Side-chain edits in an antibody against ribosomal protein bS16

Our target is bS16, a protein of the small subunit of the bacterial ribosome. Here is its sequence: MAVQIRMKRVGAINRSQWRIVVADVKMPRDGRFIEEIGSYDPLPLDEKFKINKDRLEYWLGQGARLSPSVKSLIKRAAKKTKKLTGAKS

The site is centred on a helix and the loop after it, with contributions from a second helix, the N-terminus and nearby strands. Facing it is an antibody Fv, which starts as: VH: QVQLVQSGAEVKKPGASVKVSCKGSGYTFTSYGMHWVRQAPGQRLEWIGEIMPLYNTPKYNQKFKGRVTLTVDISASTAYMELSSLRSEDTAVYYCARNDSEKMSLIWGQGTLVTVSS VL: DVVMTQSPLSLPVTPGEPASISCRSSQSLLHKYLGNRLNWYLQKPGQSPQLLIYGGSNRASGVPDRFSGSGSGTDFTLKISRVEAEDVGVYYCMQHFELPHTFGQGTKVEIK

Predicted starting complex, target first:
């Protein structure tokens, strides 16, 4: 079974919030999932993104595919961390 | 076509360090995890660790913790494995291997012989 | 660590005869969602390992149908229905269930 790490929509009609879940690629976006590993709330000015890094790395190490939206969130979070610390690599 | 091309063979003295490179081509480097595995002469394959290029975050086999460092250079599509405080028993062929999400398995580089001798 | 045990460690075979290689793990490799996290590799002389079987029983692309994998949980078998000269090398099972990933000792298949 191929699995994907993707966002599942929750919340009210005009107030979308997201769970970051591991799910079968054949399952509908908002359907059943294997494991919830994070959350995303776009509404706050400093958008709130949480992800369990250990579980993310576990599923990636198993060969799970990242959806484009989750990959984008991860890249944005990494850029914020570099900006706040002043790190360059 | 996916290719993993490793740096050439190295000869090192005990106590030195070695840094092996693995350049990925034919795919998006940040989309897949990279593993490192070694094989000493006449011995079984031994997993060293893995790194997720998107996060630059390594995980190590405890056997090598403290002596191995895995890094990536995303702009060069290249992964690196550095092993320090080398001993004669570190003589081995070192492989990089990429995750294959379709088969949930590994695609291997050609190997790099590291020889540690007095 | 998950211990992987192969048998036999050396397997001389007459061309055209069948071959069978056993791999046993110290714990179940059956993932609730992903199935068996057991892969078989062939390392031909002078080459890097190449994937033969993934998930215990699925042949990789381009692998001849004389290769088959079976088993589940802790006991797995690789079979070659008719060994050919190009099948010479060392066969490894690998578990991809948990860290650290571990390999069997290898089974050297050679023509006698």

All the structures and binding effects you will see are computed, and none are measured. Antibody residues carry HC for heavy chain or LC for light chain, and residues without either label belong to the target. Numbering runs sequentially along each chain.

At the outset, HC CDR2 lies against Leu56, Leu60 and Ile74, and HC Lys59 forms a salt bridge with Glu57. LC CDR1 covers Ile34 and Trp59, and LC Arg37 hydrogen-bonds to Gln62. Each candidate is built on the best design so far and compared with it.

With HC T30D and HC S31D, in CDR1, the binder is predicted to bind more tightly. HC Thr30 only grazes Lys71, while HC Ser31 hydrogen-bonds to it. Both aspartates form salt bridges with that lysine, and HC Asp30 also reaches Lys75. Negative charge probably suits this basic patch, though we cannot divide the credit. Both edits carry forward.

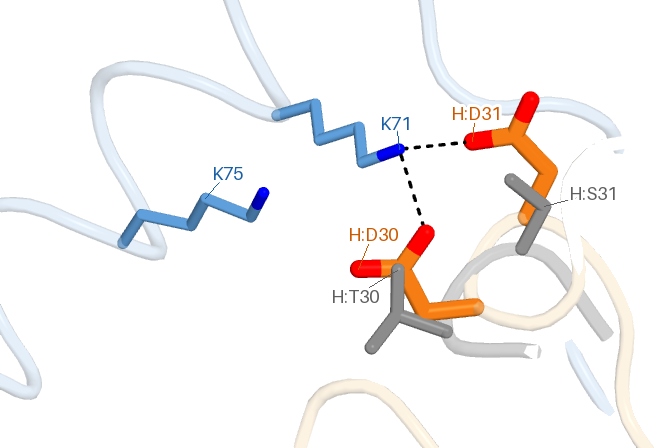
HC T30D and HC S31D beside Lys71 and Lys75, with old side chains in gray, new ones in orange and target residues in blue. Throughout, dashed lines are the polar contacts of just the one model drawn; the discussion ignores those that don't recur across predictions.

Taken together, HC Y55I and HC T57P in CDR2 and HC S101G in CDR3 appear to favor binding in the model. HC Tyr55 rests on Leu56 and Ile74, whereas isoleucine meets Leu56, Glu57 and Leu60, a plausible fit for a branched hydrocarbon. The proline largely gives up threonine's packing on Glu57, and the glycine loses serine's contact with Arg65. All three edits carry forward, although a gain for the group need not mean each one helps.

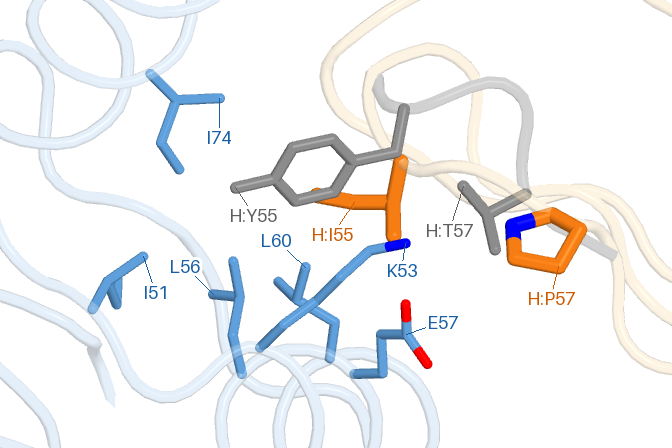
HC Y55I and HC T57P near Leu56, Glu57, Leu60 and Ile74.

For LC Y33M, in CDR1, the computed verdict is detrimental. Methionine lies against Ile34 just as tyrosine does, but LC His31 loses its packing on Trp59, and LC Phe97 loses a backbone hydrogen bond to Gln62. The cost may therefore lie in those other contacts. We keep the tyrosine.

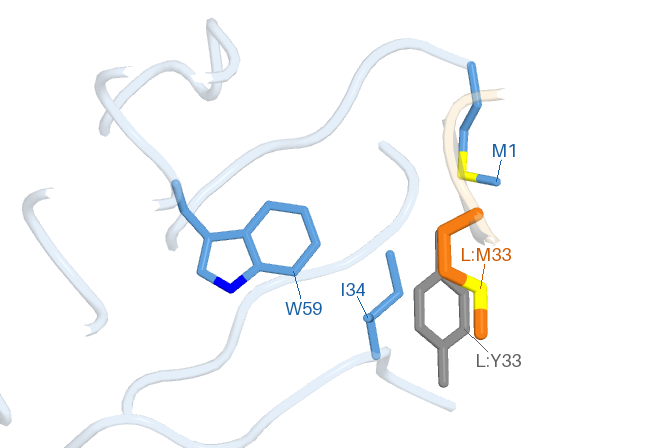
LC Y33M with Met1, Ile34 and Trp59.

HC K59G, in CDR2, is expected to make the binder less potent at binding. Lysine both lies along Glu57 and pairs with its charge, while glycine has no side chain to do either. That loss is the likely cause, and the lysine stays.

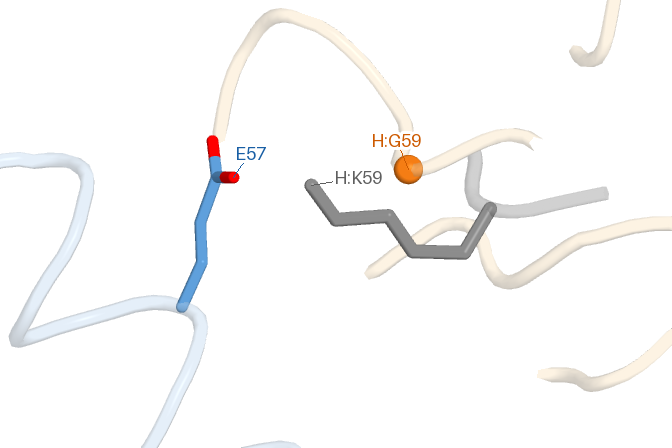
HC K59G opposite Glu57.

Incorporating HC N99D and HC G101Q, both in CDR3, reduces predicted affinity. Glutamine adds packing on Gly63 and Arg65 and a hydrogen bond to Arg65, where glycine hardly meets the target. Aspartate, like the asparagine before it, only brushes Leu60 and Gly61. A negative charge near backbone carbonyls could be costly, as could losing glycine's flexibility. Neither edit is kept.

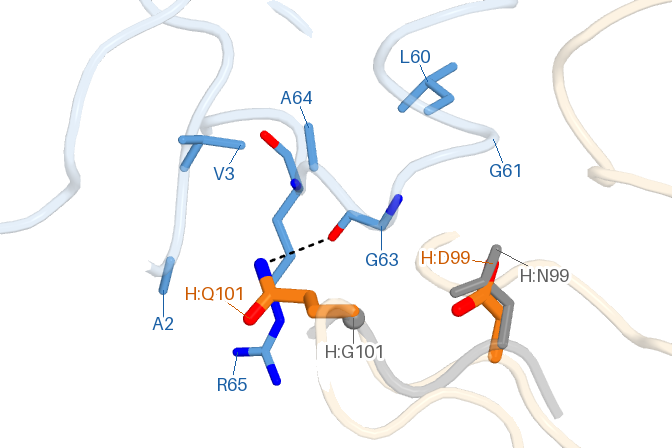
HC N99D and HC G101Q near Leu60, Gly61, Gly63 and Arg65.

With HC M52Y, in CDR2, the modelled binder holds the target about as tightly. Methionine rests on Leu60, while tyrosine covers Leu60 and Gly61 and hydrogen-bonds to the backbone of both. Those bonds may merely repay the cost of taking polar groups out of water. We stay with methionine.

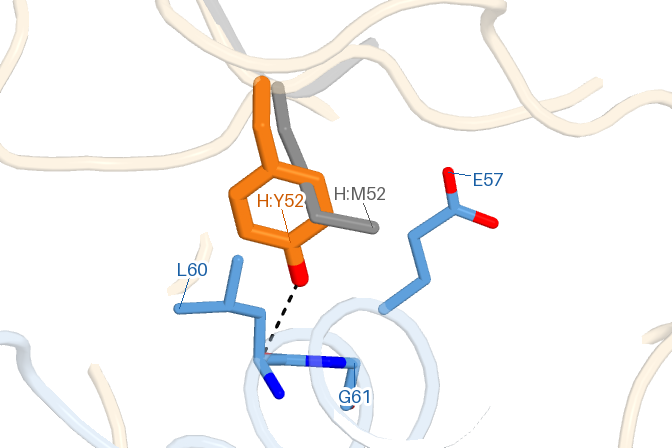
HC M52Y beside Glu57, Leu60 and Gly61.

Taken on its own, HC P57T is predicted to favor binding. It returns this CDR2 position to threonine and restores the packing on Glu57 that proline scarcely makes. HC Met52 also gains contact with Glu57 and HC Leu54 with Ile74, although HC Ile55 leaves Leu56 and Leu60. Proline's constrained backbone may suit this loop less well, which suggests that the earlier trio succeeds in spite of it. The threonine carries forward.

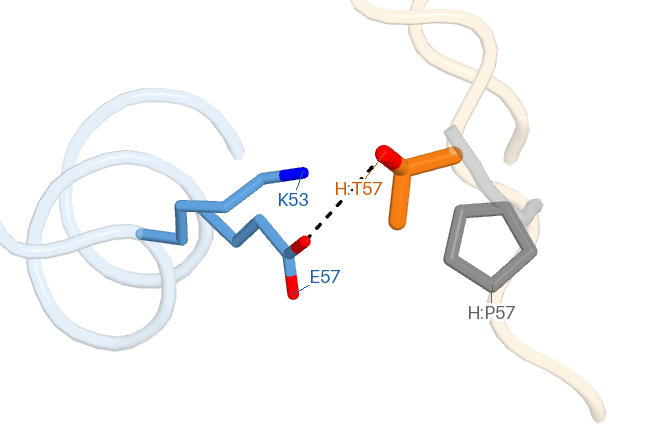
HC P57T with Lys53 and Glu57.

For LC L34V, in CDR1, the predicted effect is detrimental. Leucine nestles against Val3, Trp59 and Gln62. Valine, one carbon shorter, only skims Met1, Val3 and Trp59, so being hydrophobic is apparently insufficient without the reach. Leucine stays.

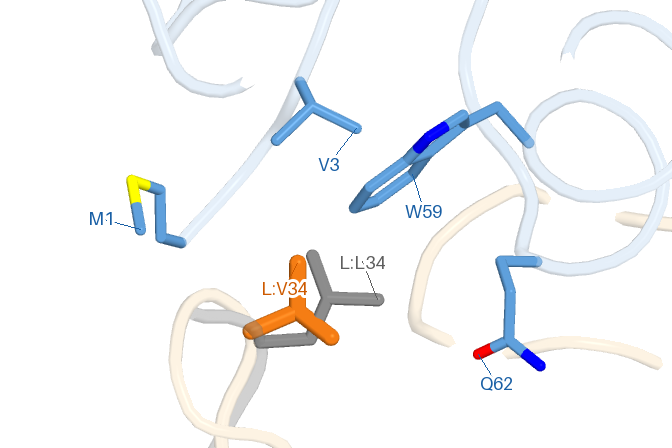
LC L34V among Met1, Val3, Trp59 and Gln62.

HC E50S and HC K59L, both in CDR2, are expected to leave the binder far less potent at binding. Leucine still lies against Glu57 but cannot replace lysine's salt bridge, and LC Arg37 loses its bond to the Gln62 backbone. At HC position 50, neither glutamate nor serine makes much contact. The missing bridge echoes HC K59G, but the larger drop may involve either edit. We keep neither.

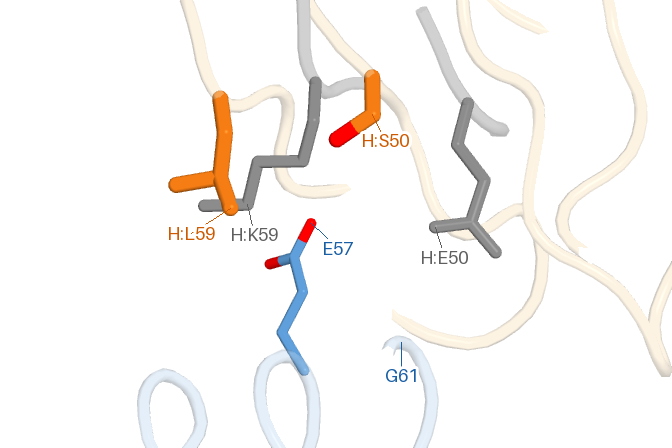
HC E50S and HC K59L near Glu57 and Gly61.

Incorporating LC R37T, in CDR1, lowers computed affinity. Arginine hydrogen-bonds to both the backbone and the side chain of Gln62. Threonine makes no lasting contact, presumably because it cannot span the gap, so arginine remains.

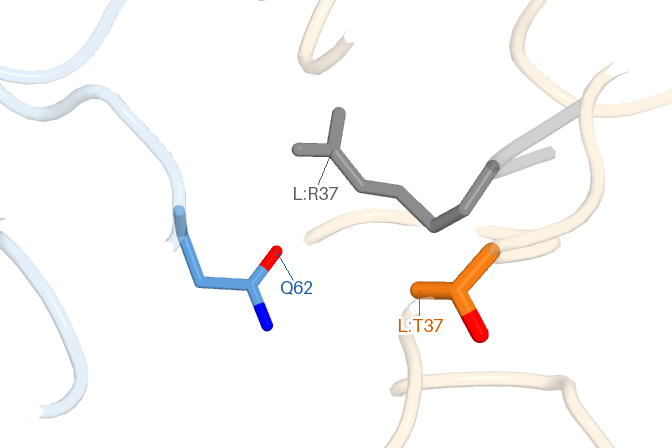
LC R37T opposite Gln62.

With HC E102W in CDR3 and LC L34K in CDR1, the binder is predicted to bind far less tightly. Tryptophan retains glutamate's hydrogen bond to the Met1 backbone and spreads over the N-terminus, Trp59 and Gln62 through Ala64. Lysine hydrogen-bonds to Gln62 but gives up leucine's packing on Val3 and Trp59. Meanwhile, HC Asn99 loses the bonds it makes to the Leu60 and Gly61 backbone in the best design so far. A charge on a hydrophobic patch, a displaced CDR3, or both could outweigh the added contact. Both edits are dropped.

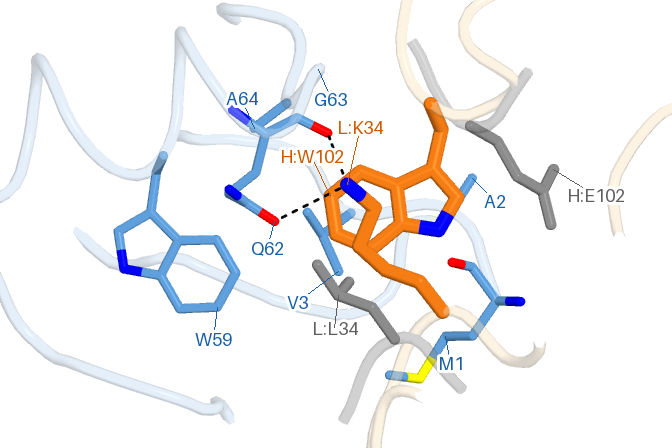
HC E102W and LC L34K around Met1, Val3, Trp59, Gln62 and Gly63.

By itself, LC Y33V appears binding-neutral in the model. Valine keeps tyrosine's contact with Ile34 and adds one with Trp59. A ring therefore seems dispensable here, though the methionine result warns that hydrophobic residues are not interchangeable. Tyrosine remains.

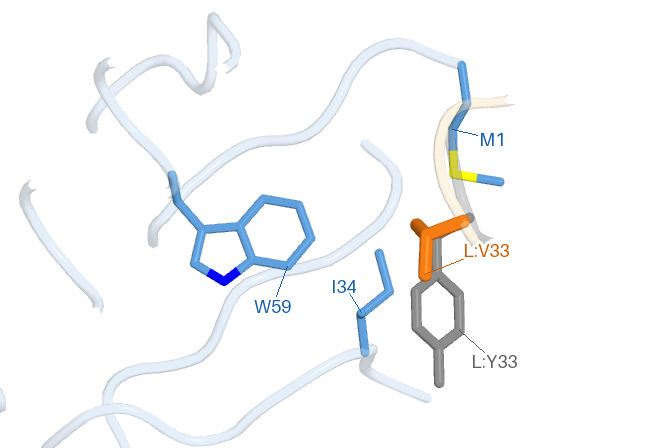
LC Y33V with Met1, Ile34 and Trp59.

For the candidate with HC M52L and HC K103Q, the computed verdict is inconsequential. Leucine covers Glu57 and Leu60 as methionine does, and at HC position 103, in CDR3, neither lysine nor glutamine steadily engages the target. This looks like a conservative swap paired with a peripheral one, and neither carries forward.

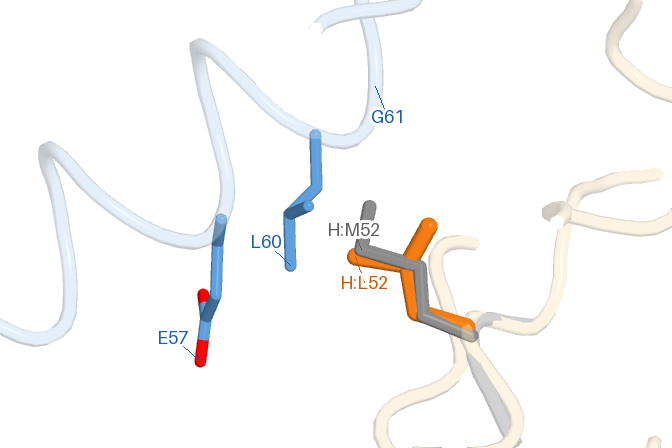
HC M52L beside Glu57, Leu60 and Gly61.

LC R37Q is predicted to render the binder less potent at binding. Glutamine can donate hydrogen bonds, yet it only just reaches Gln62 and reproduces neither of arginine's bonds. Together with threonine, this suggests that polarity cannot substitute for arginine's length and charged tip. We keep arginine.

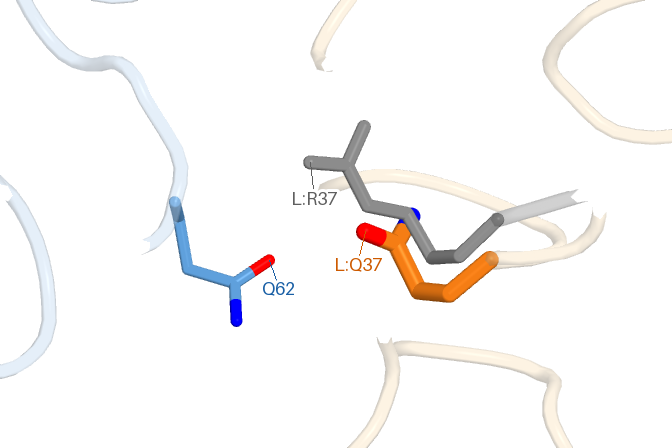
LC R37Q opposite Gln62.

Incorporating HC E50I and LC R37P reduces modelled affinity. Isoleucine settles against Gly61, which glutamate only grazes, while proline loses arginine's hold on Gln62. The other edits at LC position 37 make that loss a likely explanation, and the isoleucine's own effect is unresolved. Neither edit is kept.

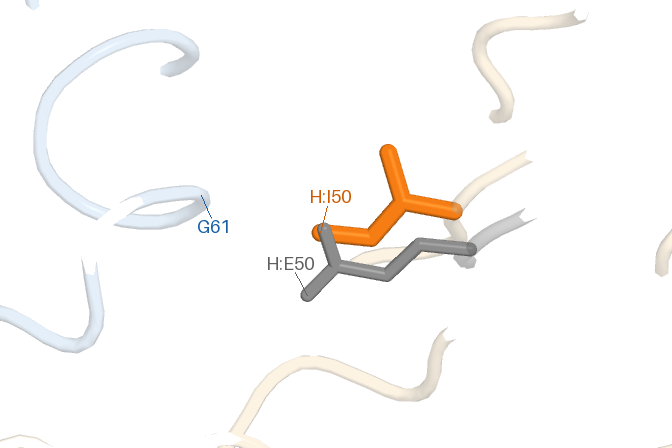
HC E50I beside Gly61.

With HC T57W, LC L34I and LC H96F, the binder is expected to bind less tightly. Tryptophan keeps threonine's contact with Glu57 and adds Lys53. In LC CDR3, phenylalanine packs against Gln62 and bonds to it through its own backbone, where histidine makes little contact. Isoleucine keeps Trp59 and gains Met1, but loses leucine's packing on Val3 and Gln62. That recalls LC L34V, though we cannot single out one edit. All three are set aside.

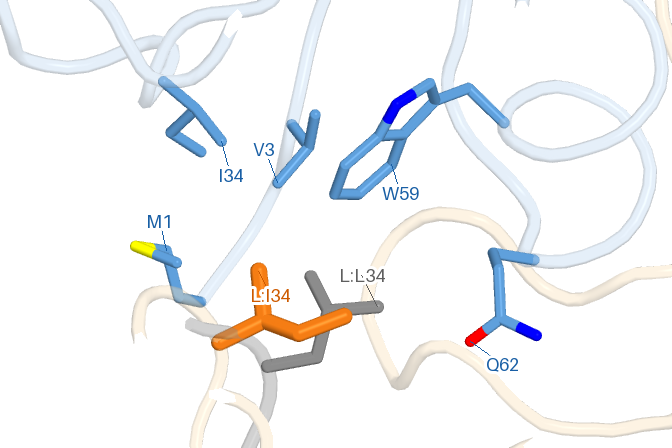
LC L34I among Met1, Val3, Ile34, Trp59 and Gln62.

Taken on its own, HC G101V is predicted to disfavor binding. Valine adds packing on Gly63 and Arg65 that glycine lacks, while LC Phe97 loses its backbone bond to Gln62. The local contacts do not explain the drop; perhaps CDR3 prefers a shape that glycine adopts more easily. Glycine stays.

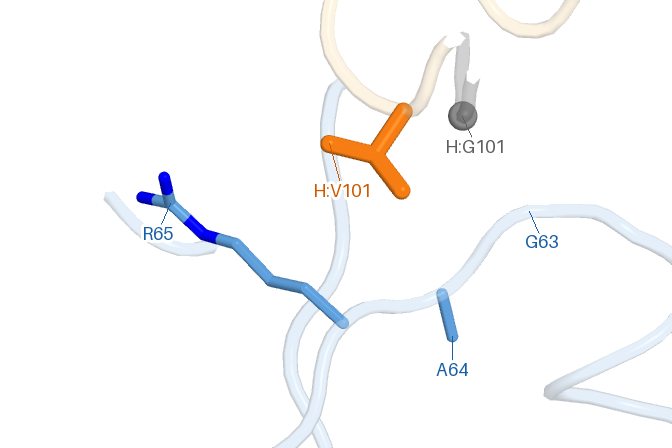
HC G101V near Gly63, Ala64 and Arg65.

The best design overall is thus the candidate that restores HC Thr57. It differs from the start by HC T30D, S31D, Y55I and S101G, and it is predicted to bind far better, with a confidently modelled interface. Its sequence is: VH: QVQLVQSGAEVKKPGASVKVSCKGSGYTFDDYGMHWVRQAPGQRLEWIGEIMPLINTPKYNQKFKGRVTLTVDISASTAYMELSSLRSEDTAVYYCARNDGEKMSLIWGQGTLVTVSS VL: DVVMTQSPLSLPVTPGEPASISCRSSQSLLHKYLGNRLNWYLQKPGQSPQLLIYGGSNRASGVPDRFSGSGSGTDFTLKISRVEAEDVGVYYCMQHFELPHTFGQGTKVEIK

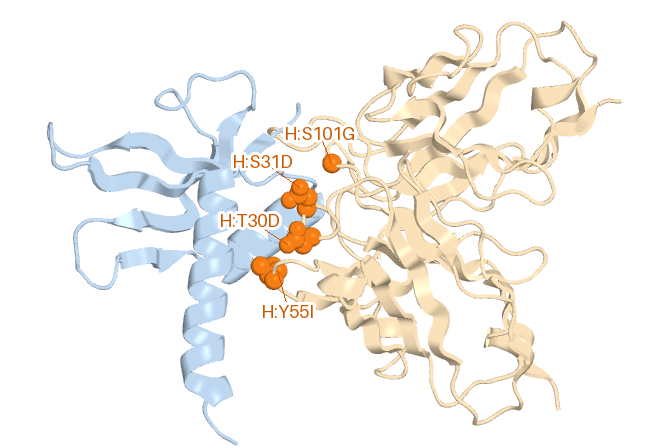
The whole final complex, with the target in pale blue, the binder in pale orange and side chains that differ from the start as orange spheres.

So what does this target want from a binder? The predictions favor acidic side chains at HC positions 30 and 31, facing Lys71, and a lysine at HC position 59 to pair with Glu57. They favor arginine at LC position 37 to hydrogen-bond with Gln62, and leucine at LC position 34 to reach Val3 and Trp59. Threonine is preferred over proline at HC position 57, and glycine over valine at HC position 101. HC Asn99 bonds to the target's backbone and HC Ile55 belongs to a favorable group of edits, but neither is tested alone.

There is some latitude at HC position 52, where tyrosine or leucine seems to serve as well as methionine, and at LC position 33, which accepts valine but fares worse with methionine. The predictions argue against removing the long basic side chains that hold Glu57 and Gln62, shortening LC Leu34, or adding bulk to HC CDR3 simply to gain contact, since a side chain that touches more of this target need not improve predicted binding.